# Swapping side chains on a nanobody against a bacterial DUF86 protein

The surface this nanobody covers is mostly helical, with a little adjoining loop, and mixes hydrophobic side chains with charged ones. It belongs to a bacterial DUF86 domain-containing protein.

Target sequence: MRRDEAYLLDILLSARRALKHVEGLSWETFETDELMQDAVMRPLEIMGEAAGHISEDFREAHPNIPWHKIIGIRNQLIHEYFRINRKTVWDTIKNDLPNLIWMIEPLVPGE

Starting nanobody: QVQLVESGGGLVQPGRSLRLSCAASGYKKRKSSRAWYRQAPGKQRELVASILSDGFLYYADSVKGRFTISRDNGKNTVYLQMNSLKPEDTAVYYCNVANEDYWGQGTQVTVSS

A model of the two together, with the target as the first chain:
Amino acid sequence: MRRDEAYLLDILLSARRALKHVEGLSWETFETDELMQDAVMRPLEIMGEAAGHISEDFREAHPNIPWHKIIGIRNQLIHEYFRINRKTVWDTIKNDLPNLIWMIEPLVPGE
Amino acid sequence: QVQLVESGGGLVQPGRSLRLSCAASGYKKRKSSRAWYRQAPGKQRELVASILSDGFLYYADSVKGRFTISRDNGKNTVYLQMNSLKPEDTAVYYCNVANEDYWGQGTQVTVSS
């Protein structure tokens, strides 16, 4: 349980970083902004890796969280396929991360 | 037990404003994080805006620049100021606490000529 909590914090913080990087951008701007595309990759890699370390028991206890999708973001970041995947990456950031943050935030211990 | 009461909805013309309120009471569980969701007919409930306990703000792209979430901790109340309303904003608006299954009855917002 304490290990899951550390990974939950990693998920929360990295998701917030990715969302903040794209704040105020349109898809059209993101699609051609290679610097911003690079900037979201590391937070998303951290998020997906941390989600992959969450215990099965914890994941089964919280089925409303889309674990498979979060873990699977790493596949969308594989460099050979990134050009095809960047709309999917964008949609994950814009459409899924806000709810993920809302769902994870109360599960992270502390203030 | 937690009770959430939304209010402030109504029928308004496009371009007008409404201010929604969500009063919270009966809390064993105190989180200052609040969110507004909305559900339009035939659509899934969507997150409109949220304010986390540390002040982190989120707004859906469809409302950014027009809606403002705020809270009054002294009244245990969260607000959604909705400016420049459009027909697409027509929905039942719900407030939510810390991703709990505590949903109020919602307040209807209808924007039409």

Nothing here is measured in a lab: every structure and every outcome is a computed prediction. Residues are numbered sequentially along each chain, not by an antibody scheme, and CDR1 to CDR3 are the nanobody's variable loops. Each variant is made from, and compared with, the working design, meaning the best so far. All swaps are in the nanobody.

## Variant 1

Problem: What happens on changing leucine 52 to tryptophan in CDR2?

Solution: Computed binding drops sharply. Leu52 rests against the target's Trp102 and Glu105, whereas the variant cannot be placed reliably on the target. The bulky indole ring probably has too little room there. Leucine stays.

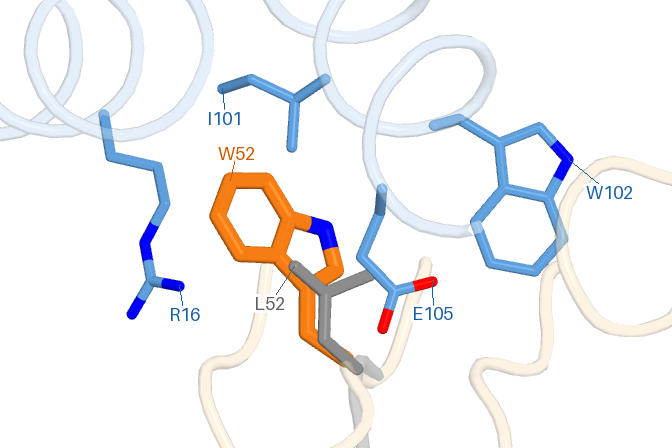
Leucine 52 to tryptophan, overlaid on the earlier pose, with the old side chain gray, the new one orange, and the target's Arg16, Ile101, Trp102 and Glu105 blue. Each close-up shows one of several predicted models, with close polar atoms joined by dashes; some don't hold up in repeat predictions, and the text doesn't count them.

## Variant 2

Problem: In CDR3, what is the effect of asparagine 96 to phenylalanine?

Solution: Computed binding goes far down. Asn96 both touches the target's Trp102 and hydrogen-bonds to it. Phenylalanine is larger and cannot form that bond, which may explain why no dependable complex emerges. The swap is dropped.

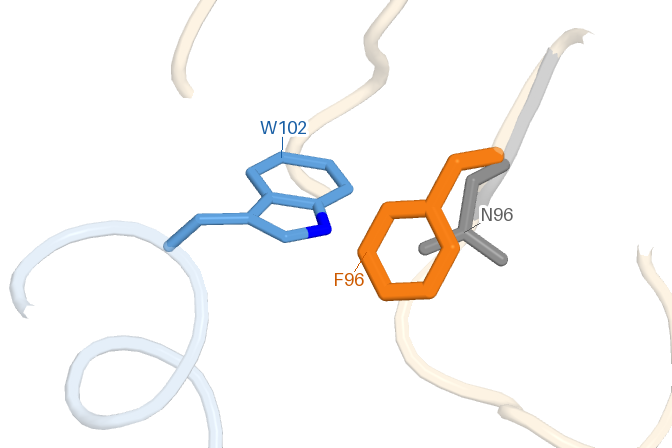
Asparagine 96 to phenylalanine, overlaid on the earlier pose beside the target's Trp102.

## Variant 3

Problem: How does phenylalanine 56 to leucine, in CDR2, fare?

Solution: There is a large fall in computed binding. The Phe56 ring lies across the target's Arg16, Leu19 and Lys20, while the leucine variant's placement is uncertain. Leucine is also hydrophobic, so this patch seems to need a broad, flat side chain in particular. Phenylalanine remains.

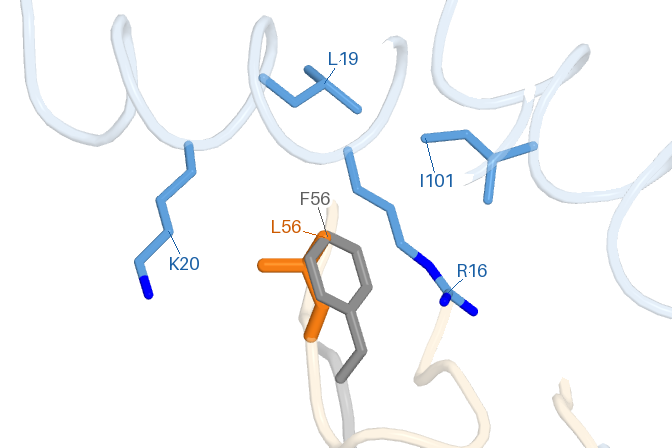
Phenylalanine 56 to leucine, with the target's Arg16, Leu19, Lys20 and Ile101.

## Variant 4

Problem: What follows from lysine 31 to valine in CDR1, together with alanine 98 to leucine in CDR3?

Solution: The pair sends computed binding far down. Lys31 has no lasting contact in the working design, Ala98 sits against the target's Pro106, and the variant has no trustworthy binding position. Leucine may crowd the proline, but either swap could be responsible. Neither is kept.

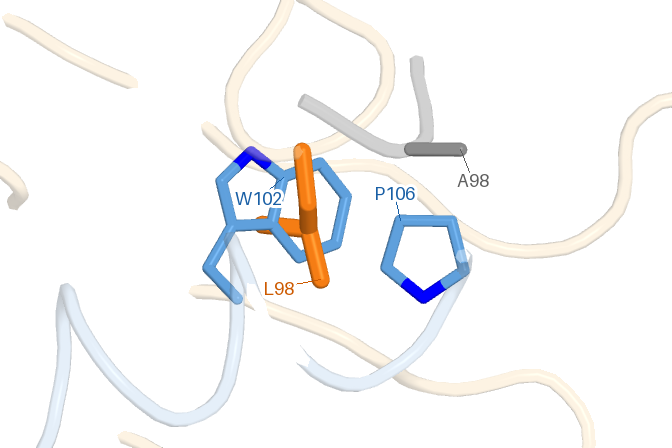
Alanine 98 to leucine, overlaid on the earlier pose near the target's Trp102 and Pro106.

## Variant 5

Problem: What does tyrosine 58 to glutamine do in CDR2?

Solution: Computed binding falls steeply. Tyr58 covers the target's Leu19 and Pro98, both nonpolar. A flexible, polar glutamine is probably a poor substitute for the ring, and the model no longer settles on an arrangement. Tyrosine is retained.

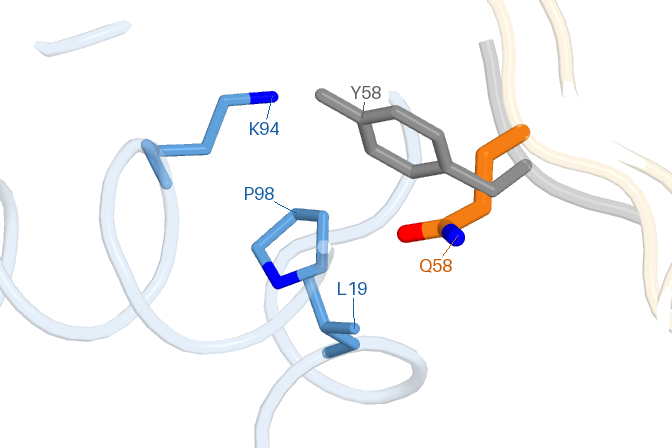
Tyrosine 58 to glutamine, with the target's Leu19, Lys94 and Pro98.

## Variant 6

Problem: What comes of combining phenylalanine 56 to tryptophan in CDR2 with valine 97 to aspartate in CDR3?

Solution: Computed binding goes up. Trp56 keeps the contacts with the target's Arg16 and Leu19 and trades Lys20 for the hydrophobic Ile101. Residue 97 only grazes the target's Trp102, before and after. Elsewhere, the nanobody's Lys31 gains a salt bridge to the target's Glu105 and hydrogen bonds to the backbone of Glu105 and Val108.

A wider ring is a plausible reason for the gain, given how leucine fares here, but this variant does not separate the swaps. Both enter the working design.

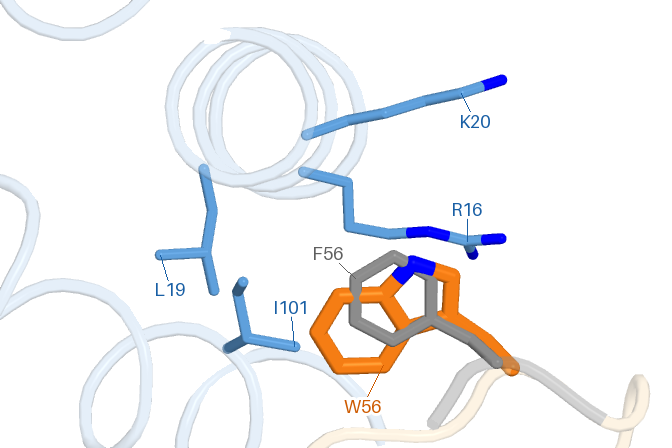
Phenylalanine 56 to tryptophan, with the target's Arg16, Leu19, Lys20 and Ile101.

## Variant 7

Problem: How does the design respond to aspartate 54 to tryptophan in CDR2, plus asparagine 96 to tyrosine in CDR3?

Solution: Down goes computed binding, by a wide margin. Asp54 forms a salt bridge with the target's Arg16, which tryptophan cannot do, and Asn96 hydrogen-bonds to the target's Trp102. The variant yields no reliable complex. Since a ring at 96 is already costly in variant 2, the salt bridge's own worth remains unknown. Both swaps are discarded.

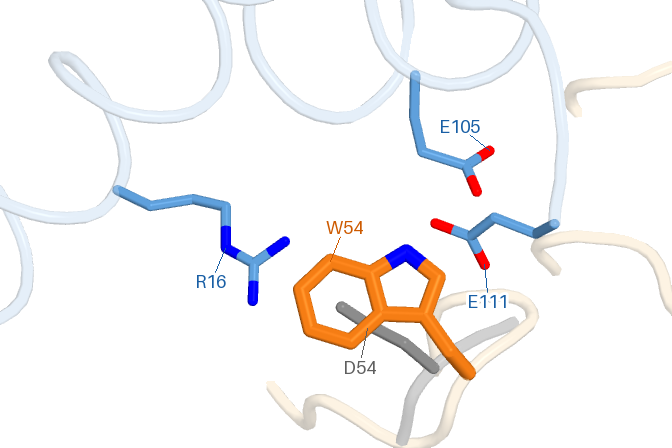
Aspartate 54 to tryptophan, overlaid on the earlier pose with the target's Arg16, Glu105 and Glu111.

## Variant 8

Problem: What is the result of arginine 34 to valine in CDR1?

Solution: Computed binding goes down heavily. Arg34 merely brushes the target's Trp102, so its contacts do not explain why the variant's placement becomes uncertain. It may support the nanobody's own structure. Arginine stays.

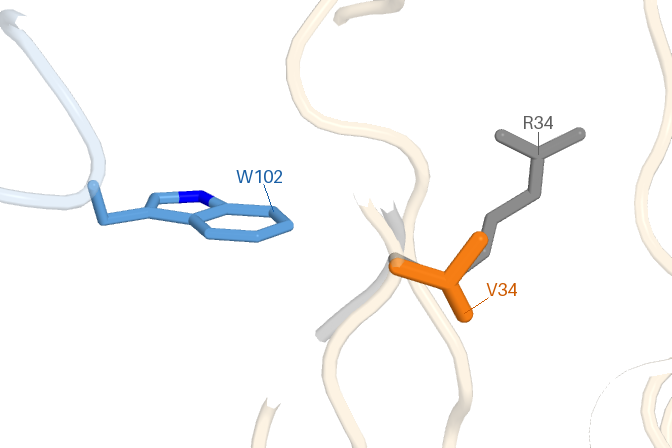
Arginine 34 to valine, near the target's Trp102.

## Variant 9

Problem: Also in CDR1, what happens with serine 33 to proline?

Solution: A steep drop in computed binding follows. Ser33 nestles against the target's Trp102 and hydrogen-bonds to its Glu105. Proline has no hydrogen bond donor and constrains the backbone, and either could explain the lack of a well-defined complex. The swap is set aside.

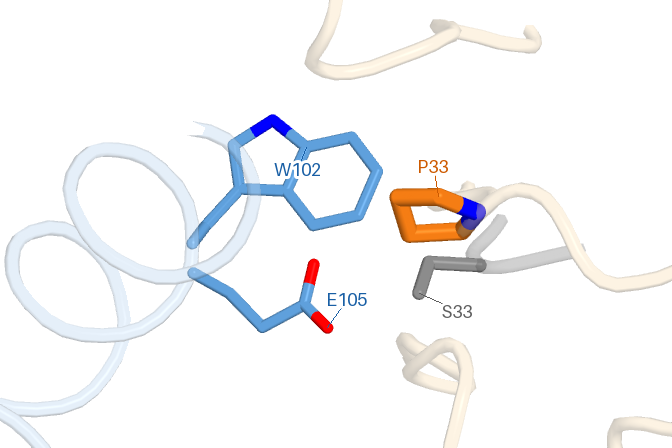
Serine 33 to proline, with the target's Trp102 and Glu105.

## Variant 10

Problem: What about serine 33 to asparagine?

Solution: Computed binding again goes far down, with no dependable placement. Asparagine can donate hydrogen bonds, so polarity alone appears insufficient. Both results suggest that the space between the target's Trp102 and Glu105 suits serine's small size and short reach. Serine remains.

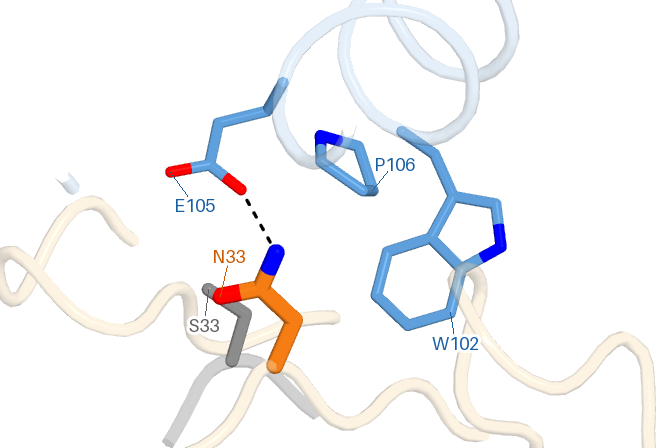
Serine 33 to asparagine, with the target's Trp102, Glu105 and Pro106.

## Variant 11

Problem: How do two CDR1 swaps, lysine 31 to arginine and alanine 35 to valine, fare together?

Solution: They lower computed binding greatly. In the working design, Lys31 engages the target's Glu105 and Val108, and Ala35 lies against its Trp102. The variant's position is unresolved. Arginine preserves the charge while valine adds bulk beside the target's ring, so crowding is a reasonable but untested guess. Neither swap is carried forward.

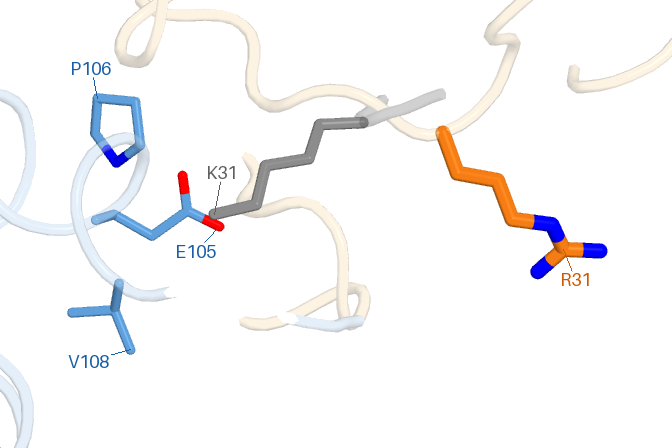
Lysine 31 to arginine, overlaid on the earlier pose with the target's Glu105, Pro106 and Val108.

## Variant 12

Problem: What does asparagine 99 to valine do in CDR3?

Solution: Computed binding holds about level. The nanobody's Asn99 only skims the target's Pro106, and valine makes no consistent contact, so little seems to be lost or gained. The working design keeps asparagine.

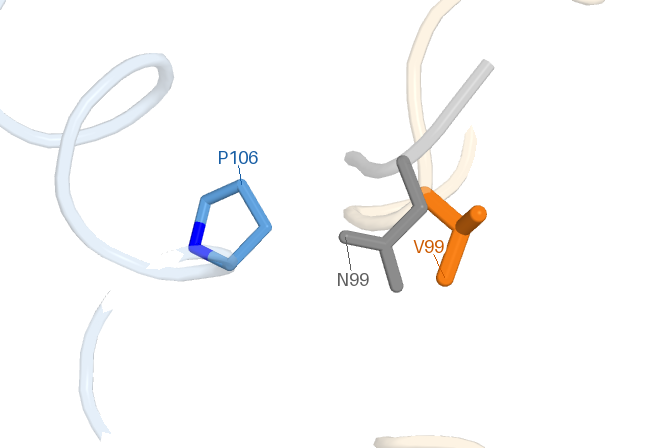
Asparagine 99 to valine, near the target's Pro106.

## Variant 13

Problem: In CDR2, what follows from serine 53 to arginine?

Solution: Computed binding rises. Ser53 offers a hydrogen bond to the target's Glu105. Arg53 lies along that glutamate, forms a salt bridge with it, and hydrogen-bonds to the target backbone at Glu105 and Val108.

The nanobody's Lys31 loses those same bonds, so one positive residue takes over from another. Arginine, with several hydrogen bond donors, probably serves this acidic spot at the helix end better from position 53. It joins the working design.

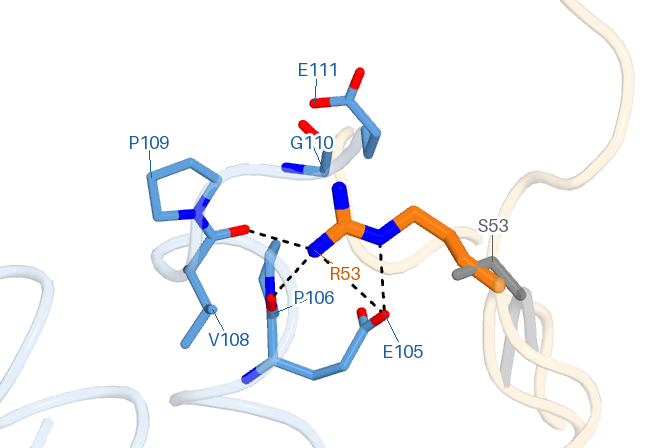
Serine 53 to arginine, with the target's Glu105, Pro106, Val108, Pro109, Gly110 and Glu111.

## Variant 14

Problem: What is the effect of lysine 29 to arginine in CDR1?

Solution: Computed binding is essentially unchanged. Neither side chain stays in touch with the target, and the charge is the same, which fits the neutral result. Lysine is kept.

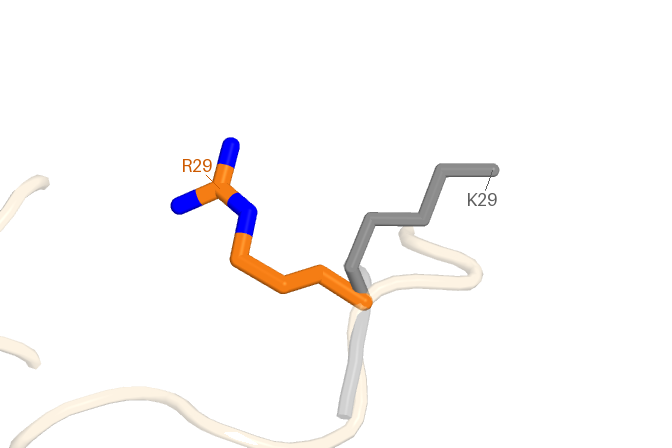
Lysine 29 to arginine, with no target residue close enough to draw.

## Variant 15

Problem: What happens when arginine 53 to serine accompanies tyrosine 58 to arginine, both in CDR2?

Solution: Computed binding plunges. The swaps remove Arg53's hold on the target's Glu105 and Val108 and the Tyr58 ring over its Pro98, leaving no credible complex. Variant 6 has serine at 53 and still docks, and it differs from this one only at 58. That points to Arg58 as the main cause, probably because a charged chain, like glutamine, suits the nonpolar patch poorly. Both swaps are rejected.

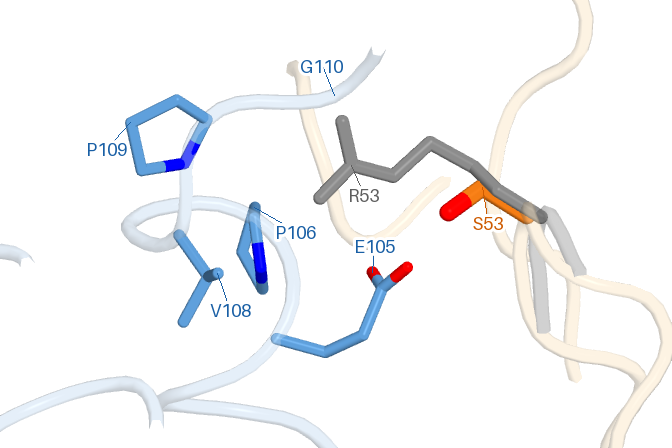
Arginine 53 to serine, overlaid on the earlier pose with the target's Glu105, Pro106, Val108, Pro109 and Gly110.

## Variant 16

Problem: What comes of leucine 52 to alanine in CDR2, paired with aspartate 97 to valine in CDR3?

Solution: Computed binding climbs. Ala52 still touches the target's Glu105 but gives up leucine's contact with Trp102. The restored Val97, like aspartate, hardly meets Trp102. Nearby, the nanobody's Ala98 leaves that ring, while its Asn99 settles against the target's Trp102 and Met103.

A smaller residue at 52 may let the surfaces fit more closely, consistent with variant 1, though the swap at 97 could also contribute. Both are kept.

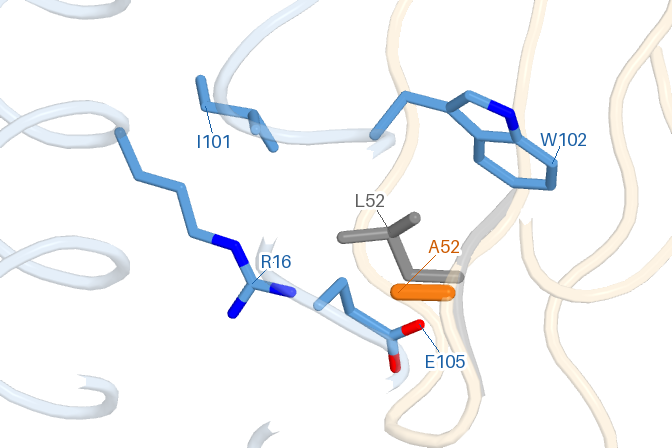
Leucine 52 to alanine, with the target's Arg16, Ile101, Trp102 and Glu105.

## The resulting design

Variant 16 is the best overall, with a confidently modelled interface and computed binding far above the start. It differs from the starting nanobody by three CDR2 swaps: leucine 52 to alanine, serine 53 to arginine and phenylalanine 56 to tryptophan.

Final nanobody: QVQLVESGGGLVQPGRSLRLSCAASGYKKRKSSRAWYRQAPGKQRELVASIARDGWLYYADSVKGRFTISRDNGKNTVYLQMNSLKPEDTAVYYCNVANEDYWGQGTQVTVSS

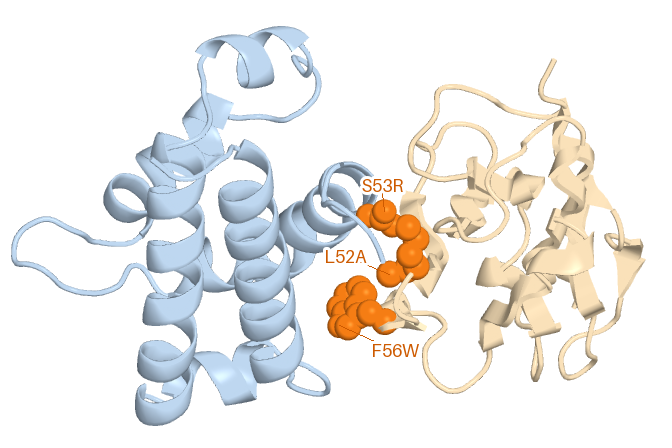
The whole final complex, with the target pale blue, the nanobody pale orange, and side chains that differ from the start as orange spheres.

## What this target wants from a binder

The predictions favor compact side chains around the target's Trp102. The nanobody's Ser33, Ala35, Ser50 and Asn96 surround it, with hydrogen bonds from Asn96 and the framework's Tyr37, and the best design has a small alanine nearby at 52.

They also favor aromatic rings on the neighboring patch: Trp56 over the target's Arg16, Leu19 and Ile101, and Tyr58 over its Leu19 and Pro98. At the target's Glu105 and the Val108 backbone, a long, positive hydrogen bond donor works well, supplied by Arg53. Salt bridges from Asp54, Asp61 and Lys64 to the target's Arg16, Lys94 and Glu23, respectively, appear in both the starting and final models, though none is tested alone.

The predictions argue against large rings at nanobody positions 52 and 96, proline or asparagine at 33, leucine at 56, and glutamine or arginine at 58. Arg34 is best left in place despite its marginal contact, while the swaps tried at 29 and 99 make little difference.